# Reading a nanobody interface, substitution by substitution

The surface this nanobody covers is built mainly from strands, with charged side chains lying beside hydrophobic ones. It belongs to a gamma-butyrobetaine hydroxylase-like N-terminal domain-containing protein from a Planctomycetaceae bacterium.

Target sequence: MPTVEPTQLTRLDDGALRIAWSNGEVRKYTVQELRSRCPCATCRQEAVASDAEMFPVLSVGGQEKLQIVRMTPMGNYAYAIEFSDGHNTGIYSLTLLVSLGEPDQ

Starting nanobody: QVQLVESGGGSVQAGGSLRLSCAASGNTSSINEMGWFRQGPGKEREGVASIDLRRGTTYYTDSVKGRFTISQDNAKNTIYLQMNSLKPEDTAMYFCAGNEIILVGLPSANFFQYWGRGTQVTVSS

Computed backbone of the complex, before any changes:
């Protein structure tokens, strides 16, 4: 069972997700990092097969390109995250989320 | 950049009804969830109802289920709280709240980014 839980979830002006954690840690996550690190089987398989290089193709001219739209608690251990492109099959454990992103103070 | 303004509060006798409105203005396209919270004297702010503005899905705290209805106006940027069968326990300052990320299931107040100033609801016996 996780001993650390989110106490705030905020979308920043640049679209990044900011999570304040119960242990006092605050982390910032880019939408691109979260989308590219989606743990669902389809995303892992696509990353291996089609986009073997680490840099996905950039979209042209989108201003609000990819956004986090919805987060659904899965028990007390994960969130399912839905993105503005409709992708919603990734279940991000709290352990995974604590390991991603960068400290933000 | 986002402003939320509540209206419709007032005094009513137990068993009566009130309809609260919350109008959003400013950069409202970034708001995807809205909700109502309330705070009685000396109490913590508690969630009452929330609505996913993209799907229309609603959530309620148990004490108001069957009596309160949250809704949205398609013409836009406004949510309502229809409060029926009011009880003295419903007396509180009612706040409208908004969020850019939809957090499913009526999240606690500290997860909401935008807040109105509140409107008082008083239910007398």
């Amino acid at each position: 069972m996780p001993t650390v839980e989110p106490t705030q979830l905020t979308r920043l002006d640049d679209g990044a997700l900011r999570i304040a954690w119960s242990n006092g840690e605050v982390r910032k996550y880019t939408v691109q990092e979260l989308r590219s690190r989606c743990p669902c089987a389809t995303c892992r398989q696509e990353a291996v097969a089609s986009d073997a290089e680490m840099f996905p193709v950039l979209s042209v001219g989108g201003q609000e390109k990819l956004q986090i739209v919805r987060m659904t608690p899965m028990g007390n251990y994960a969130y399912a995250i839905e993105f503005s492109d409709g992708h919603n099959t990734g279940i991000y454990s709290l352990t995974l989320l604590v390991s991603l992103g960068e400290p933000d103070q | 950049q986002v402003q939320l303004v509540e209206s419709g509060g007032g005094s009513v006798q137990a068993g009566g009804s009130l309809r609260l409105s919350c109008a959003a203005s400013g950069n409202t396209s970034s708001i995807n969830e809205m909700g109502w919270f309330r705070q009685g004297p000396g109490k913590e702010r508690e969630g009452v109802a929330s609505i996913d503005l993209r799907r229309g899905t609603t959530y309620y705290t148990d004490s108001v289920k069957g009596r309160f209805t949250i809704s949205q106006d398609n013409a836009k940027n406004t949510i309502y709280l229809q409060m029926n069968s009011l009880k003295p326990e419903d007396t509180a300052m009612y706040f409208c709240a908004g969020n850019e990320i939809i957090l499913v299931g009526l999240p606690s107040a500290n997860f909401f980014q935008y807040w109105g100033r509140g409107t008082q609801v008083t239910v007398s016996s």

Numbering is sequential along each chain, with no antibody scheme. The nanobody's CDR3 pairs its backbone with target V69 and M71 and reaches the stretch from P6 to R11, while CDR2 lies near target R70 and E82.

All structures here are computed, as is every verdict on whether binding rises, falls or holds; nothing is measured. Each step makes substitutions in the parent, the best nanobody so far.

## I101V/Q113D

In what direction, if any, would I101V/Q113D move predicted binding? Sharply downward. In CDR3, I101 rests against target R11, I68, R70 and M71, while Q113 touches target T10 and hydrogen-bonds to the R11 backbone. Shorter side chains may not reach as well, but the variant has no reliable pose to confirm it.

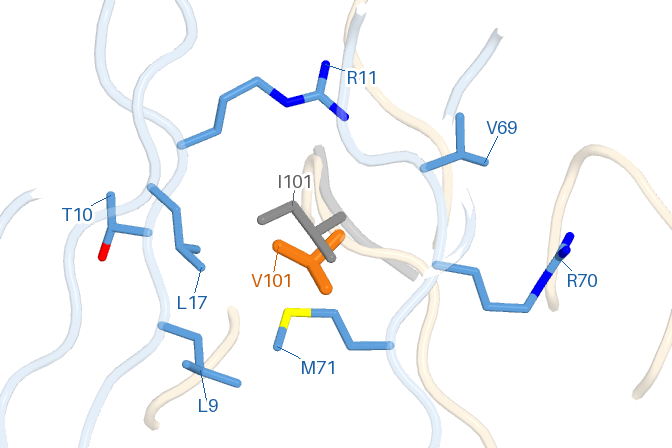
I101V laid onto the parent's pose near target R11, R70 and M71, with the old side chain gray, the new orange and the target blue. Only one of the repeated predictions is pictured each time, with dashes for its possible hydrogen bonds; only those that persist from model to model count as bonds in the text.

## R54E/Q113Y

Is R54E/Q113Y a predicted upgrade over the parent? No, a downgrade. CDR2's R54, which leans on target V69, reverses its charge, and a bulky ring replaces the hydrogen-bonding glutamine. The pose is uncertain, and either could be responsible.

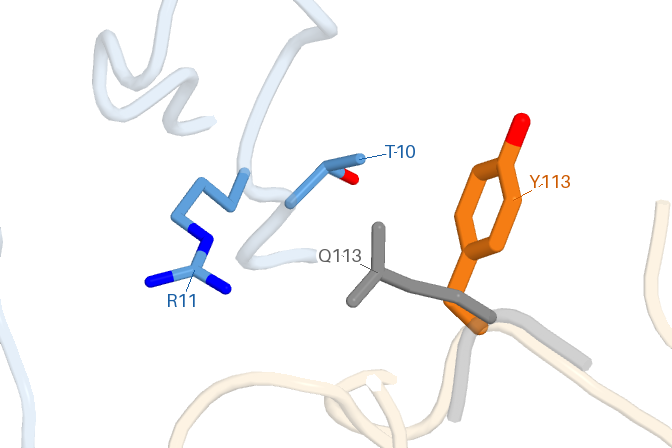
Q113Y beside target T10 and R11.

## R55W/E100D

Where does R55W/E100D stand relative to the parent? Far behind in predicted binding. In the parent, R55 forms a salt bridge with target E82, and E100 with target R11. Tryptophan removes one charge and aspartate pulls the other back, though no dependable structure shows the consequences.

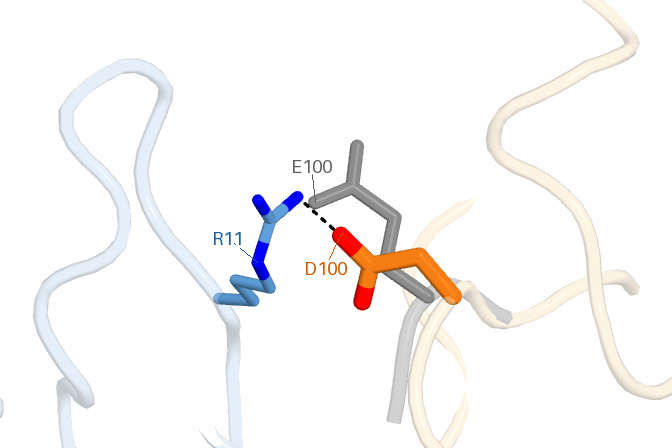
E100D beside target R11.

## R55K/I102V

Would R55K/I102V bind better or worse than the parent? About the same, by prediction, so the parent stays. Lysine remains near the like charge of target R70 but loses the E82 bridge, and binder R54 leaves target V69. V102 keeps isoleucine's contact with target R70 and its backbone bonds to V69 and M71. That bridge appears dispensable here.

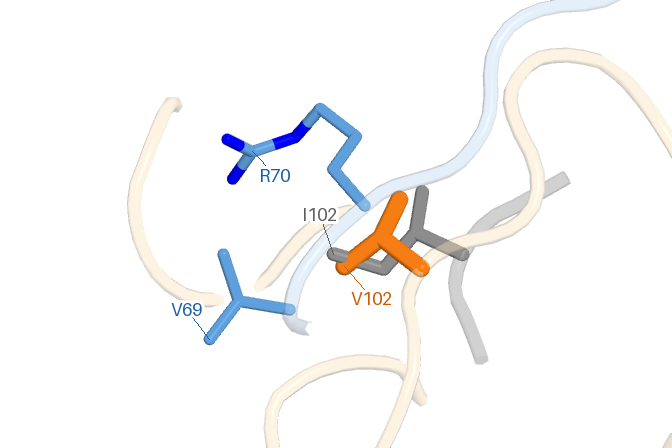
I102V beside target V69 and R70.

## E100N/V104G

How does E100N/V104G stack up against the parent? Behind it in modelled binding, with no trustworthy pose. Asparagine cannot form a salt bridge with target R11. Glycine removes the side chain lying against target R70 and T72, and may loosen the backbone bonded to M71.

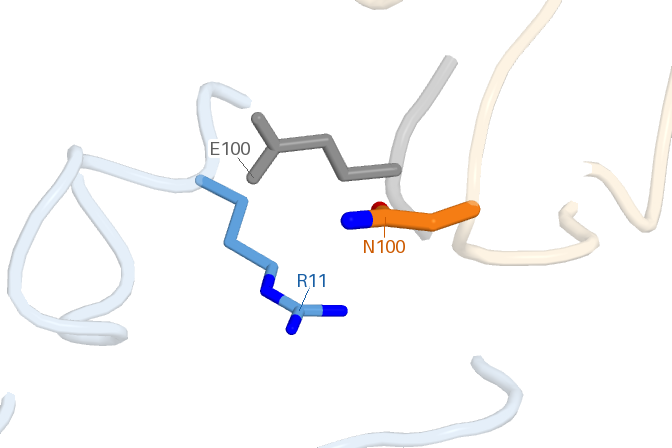
E100N beside target R11.

## S29D/L103I

Does S29D/L103I hold the target more firmly? Yes, in the prediction, and it becomes the parent. CDR1 position 29 has no lasting target contact before or after. I103 keeps leucine's contact with target L9 but loses M71, and binder R54 leaves target V69. These contacts don't explain the gain, though isoleucine's preference for strands might help.

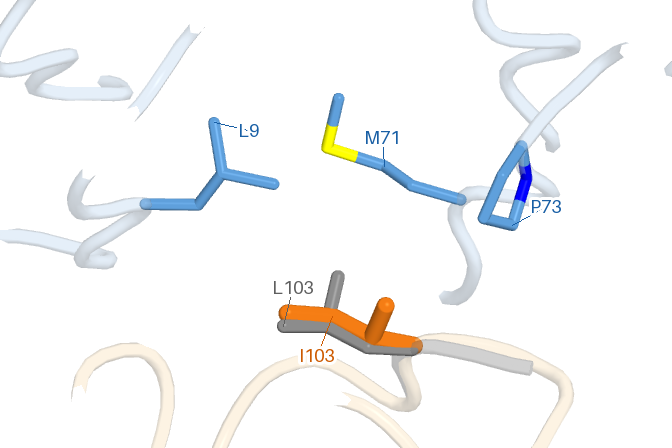
L103I among target L9, M71 and P73.

## N32L/I102V

Which way would N32L/I102V move predicted binding? Upward, and both substitutions are carried forward. CDR1's N32 only grazes target R11, whereas leucine settles against target V69, a natural hydrophobic partner. Position 102 keeps its contacts, so leucine is the likelier contributor, although it is not tested alone.

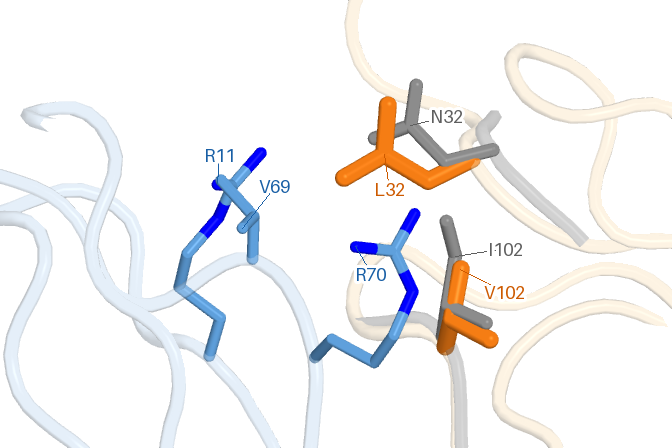
N32L/I102V near target R11, V69 and R70.

## S30Y

Is S30Y an upgrade in expected binding? No, a sideways move, and it is not kept. In CDR1, serine merely brushes target R11, while tyrosine lies against it. An added contact need not bring a gain.

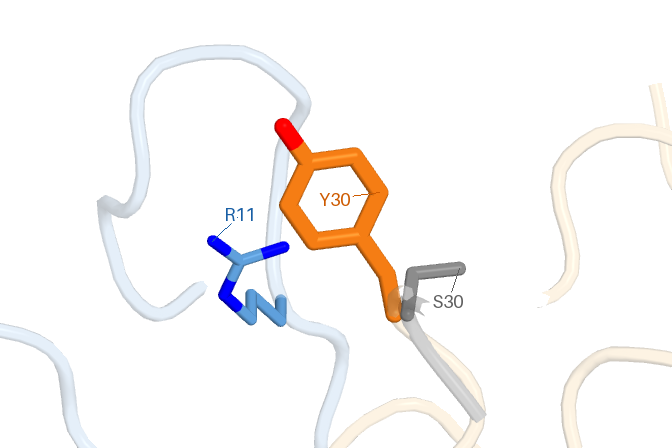
S30Y beside target R11.

## L106V

Where does L106V stand in predicted binding? Level with the parent, which stays. Neither side chain keeps steady contact with the target, which probably explains this CDR3 position's tolerance.

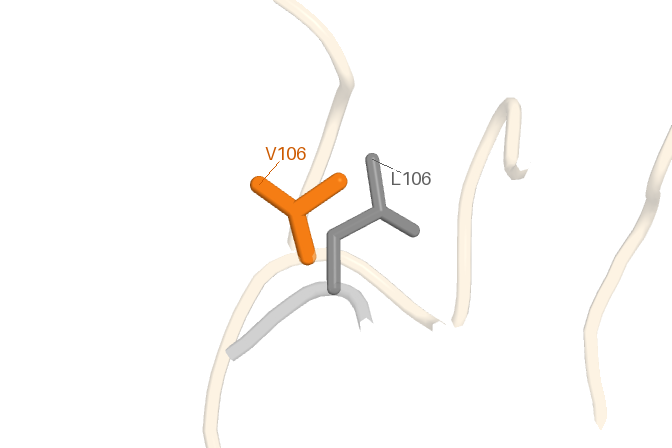
L106V, with no target residue close enough to draw.

## S30E/E100D

Would S30E/E100D be expected to bind better or worse? Neither, so the parent stays. D100 still touches target R11 but loses the salt bridge, while E30 forms one with the same arginine. The two may cancel, or the bridge may matter little.

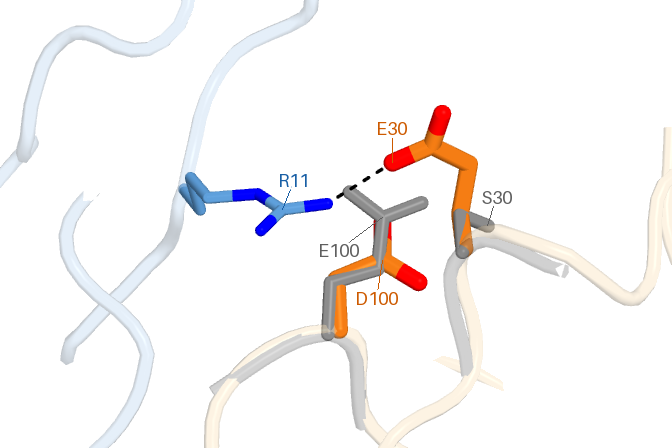
S30E/E100D around target R11.

## L32N/V104P

How does L32N/V104P stack up in modelled binding? Far behind the parent. Asparagine gives up leucine's snug contact with target V69. Proline still touches target R70 and T72 but, lacking an amide hydrogen, loses the backbone bond to M71. These losses apparently outweigh new contacts from binder I103 to target P73 and from binder Q113 to the target R11 backbone.

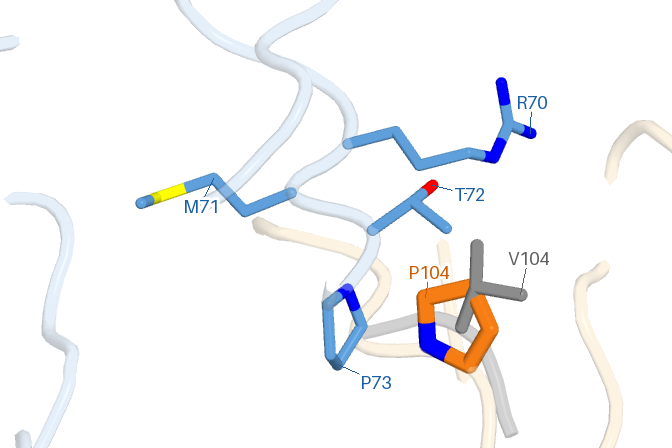
V104P near target R70, M71, T72 and P73.

## F111L

Is F111L predicted to hold the target more firmly? No, much less firmly. The CDR3 phenylalanine spreads across target P6, T7, Q8 and L9, while leucine reaches only Q8 and L9. This patch seems to need the ring's broad face.

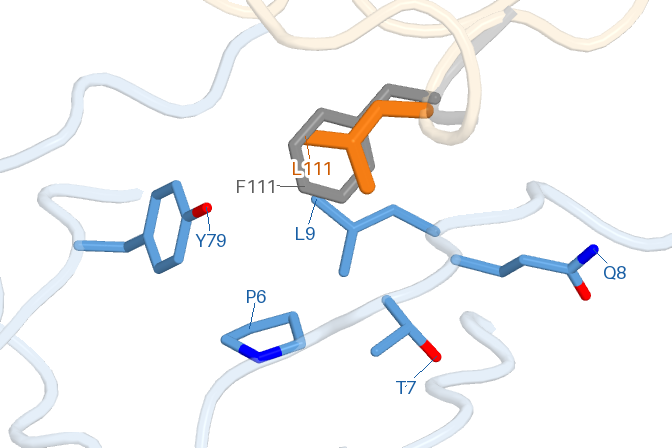
F111L beside target P6 through L9 and Y79.

## D52K/F111N

In what direction would D52K/F111N move expected binding? Steeply downward, with no convincing pose. CDR2's D52 forms a salt bridge with target R70, which lysine would presumably repel. Asparagine also removes the ring at 111, so the charge reversal cannot be judged alone.

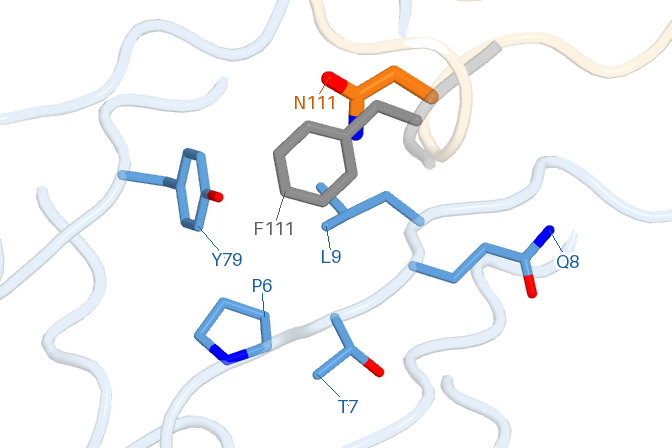
F111N beside target P6 through L9 and Y79.

## E100P

Is E100P a predicted upgrade? Yes, and it becomes the parent. Proline gives up the salt bridge but stays against target R11. Binder I103 regains target M71, and binder Q113 hydrogen-bonds to the target R11 backbone. Proline may stiffen CDR3 in a shape that fits.

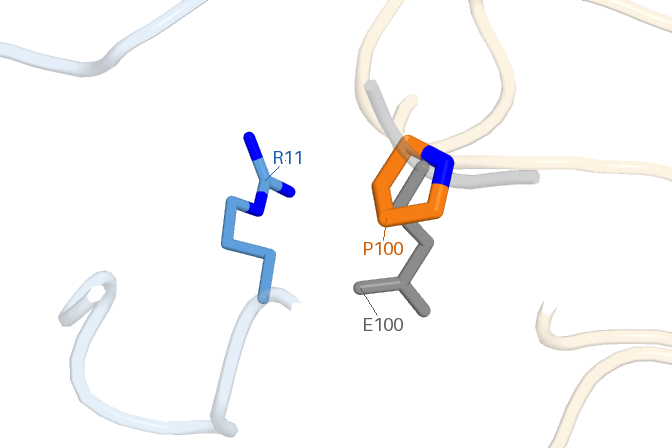
E100P beside target R11.

## L32M/V102Q

Where does L32M/V102Q stand relative to the parent? Far behind in computed binding. Methionine only skims target V69, where leucine sits firmly. Q102 keeps the backbone bonds and the contact with target R70, but it is polar and favors strands less than valine does. Either substitution could be costly.

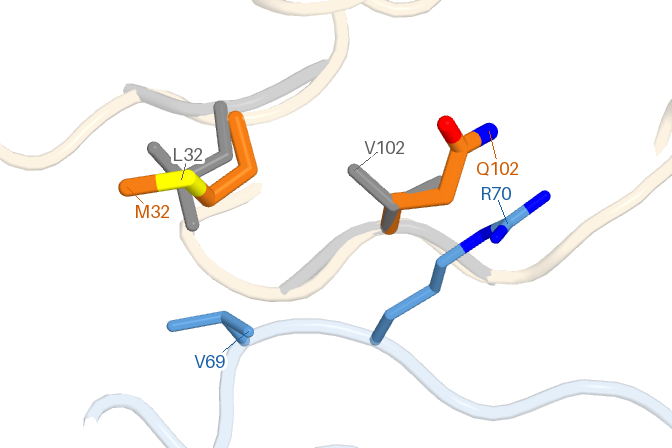
L32M/V102Q beside target V69 and R70.

## P100V/I101L

Would P100V/I101L bind better or worse? Worse, by prediction. V100 adds a backbone hydrogen bond with target R11, while L101 trades target R11 for V69. Binder I103 loses target M71 and binder Q113 loses its hydrogen bond, suggesting that the loop sits less well.

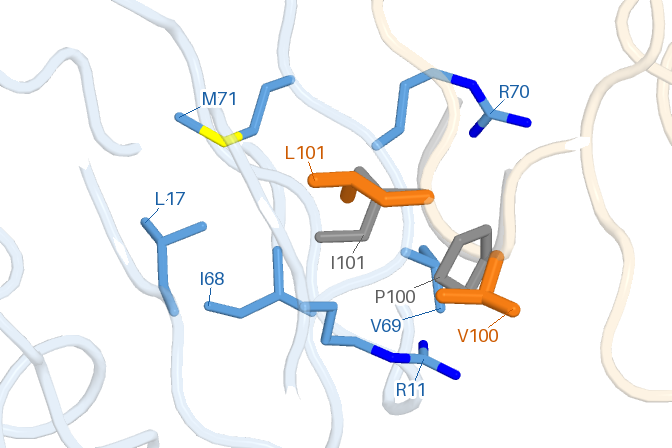
P100V/I101L near target R11 and I68 through M71.

## V102I/V104G

How does V102I/V104G stack up in predicted binding? Far behind the parent. I102 keeps valine's contacts, but G104 loses target R70, T72 and the backbone bond to M71. Binder I103 also shifts from target M71 to P73. Glycine is the likelier cause, since earlier parents accommodate isoleucine at 102.

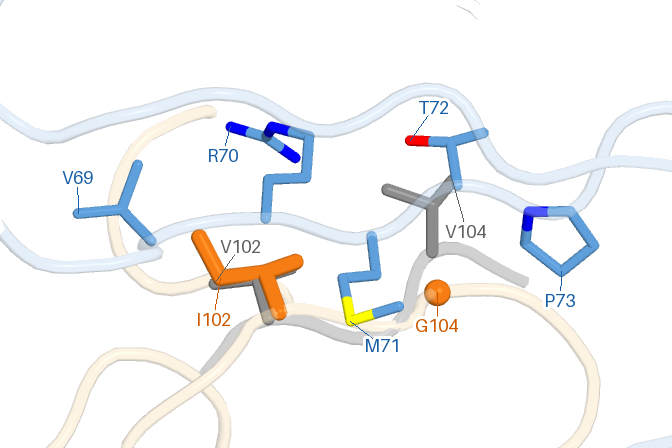
V102I/V104G along target V69 through P73.

## I101P

Is I101P expected to hold the target more firmly? No, far less firmly, and the pose becomes uncertain. Proline probably cannot fill isoleucine's place among target R11, I68, R70 and M71, and may distort the neighboring backbone pairing.

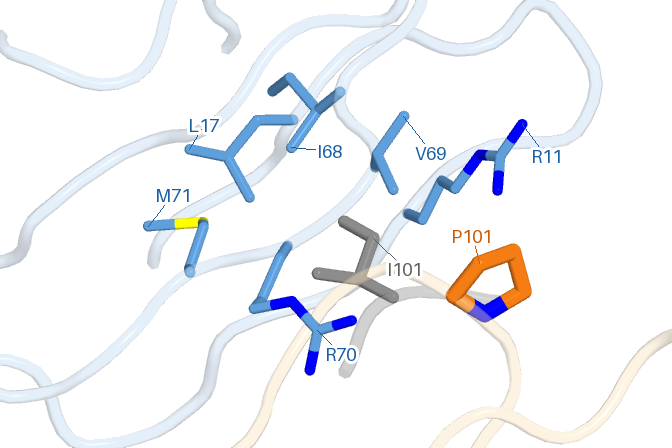
I101P near target R11, L17 and I68 through M71.

## What this target wants

The best design overall carries S29D/N32L/E100P/I102V/L103I. Its predicted binding is far better than the starting nanobody's, and its interface is modelled with confidence.

Final nanobody: QVQLVESGGGSVQAGGSLRLSCAASGNTDSILEMGWFRQGPGKEREGVASIDLRRGTTYYTDSVKGRFTISQDNAKNTIYLQMNSLKPEDTAMYFCAGNPIVIVGLPSANFFQYWGRGTQVTVSS

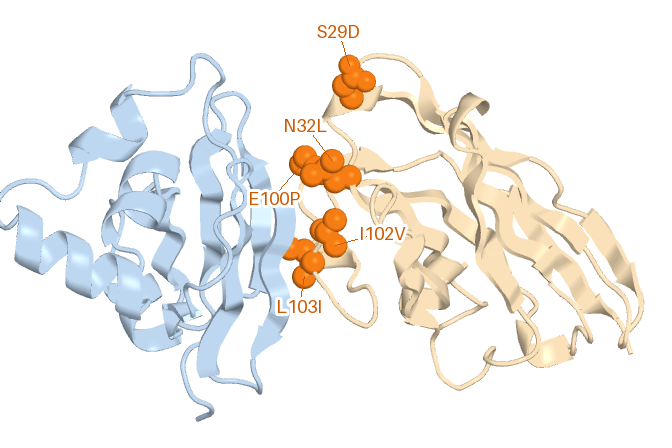
The final complex, with the target pale blue, the nanobody pale orange and the substituted side chains as orange spheres.

The predictions favor a strand-like CDR3 whose positions 102 and 104 pair with the backbone of target V69 and M71. Beta-branched hydrophobic side chains suit it: isoleucine at 101 and 103, valine or isoleucine at 102, and valine at 104. Proline just before them, at 100, does better than the glutamate that bridges to target R11.

Around this core, they favor binder L32 against target V69 and the ring of binder F111 over target Q8 and L9. Binder D52, opposite target R70, and Q113, beside target T10 and R11, are prudent to keep, though neither is tested alone. So is a positive charge at 55, while positions 30 and 106 show some latitude.

The models argue against proline at 101 and against shrinking F111. From paired substitutions, they also discourage glycine or proline at 104 and glutamine at 102.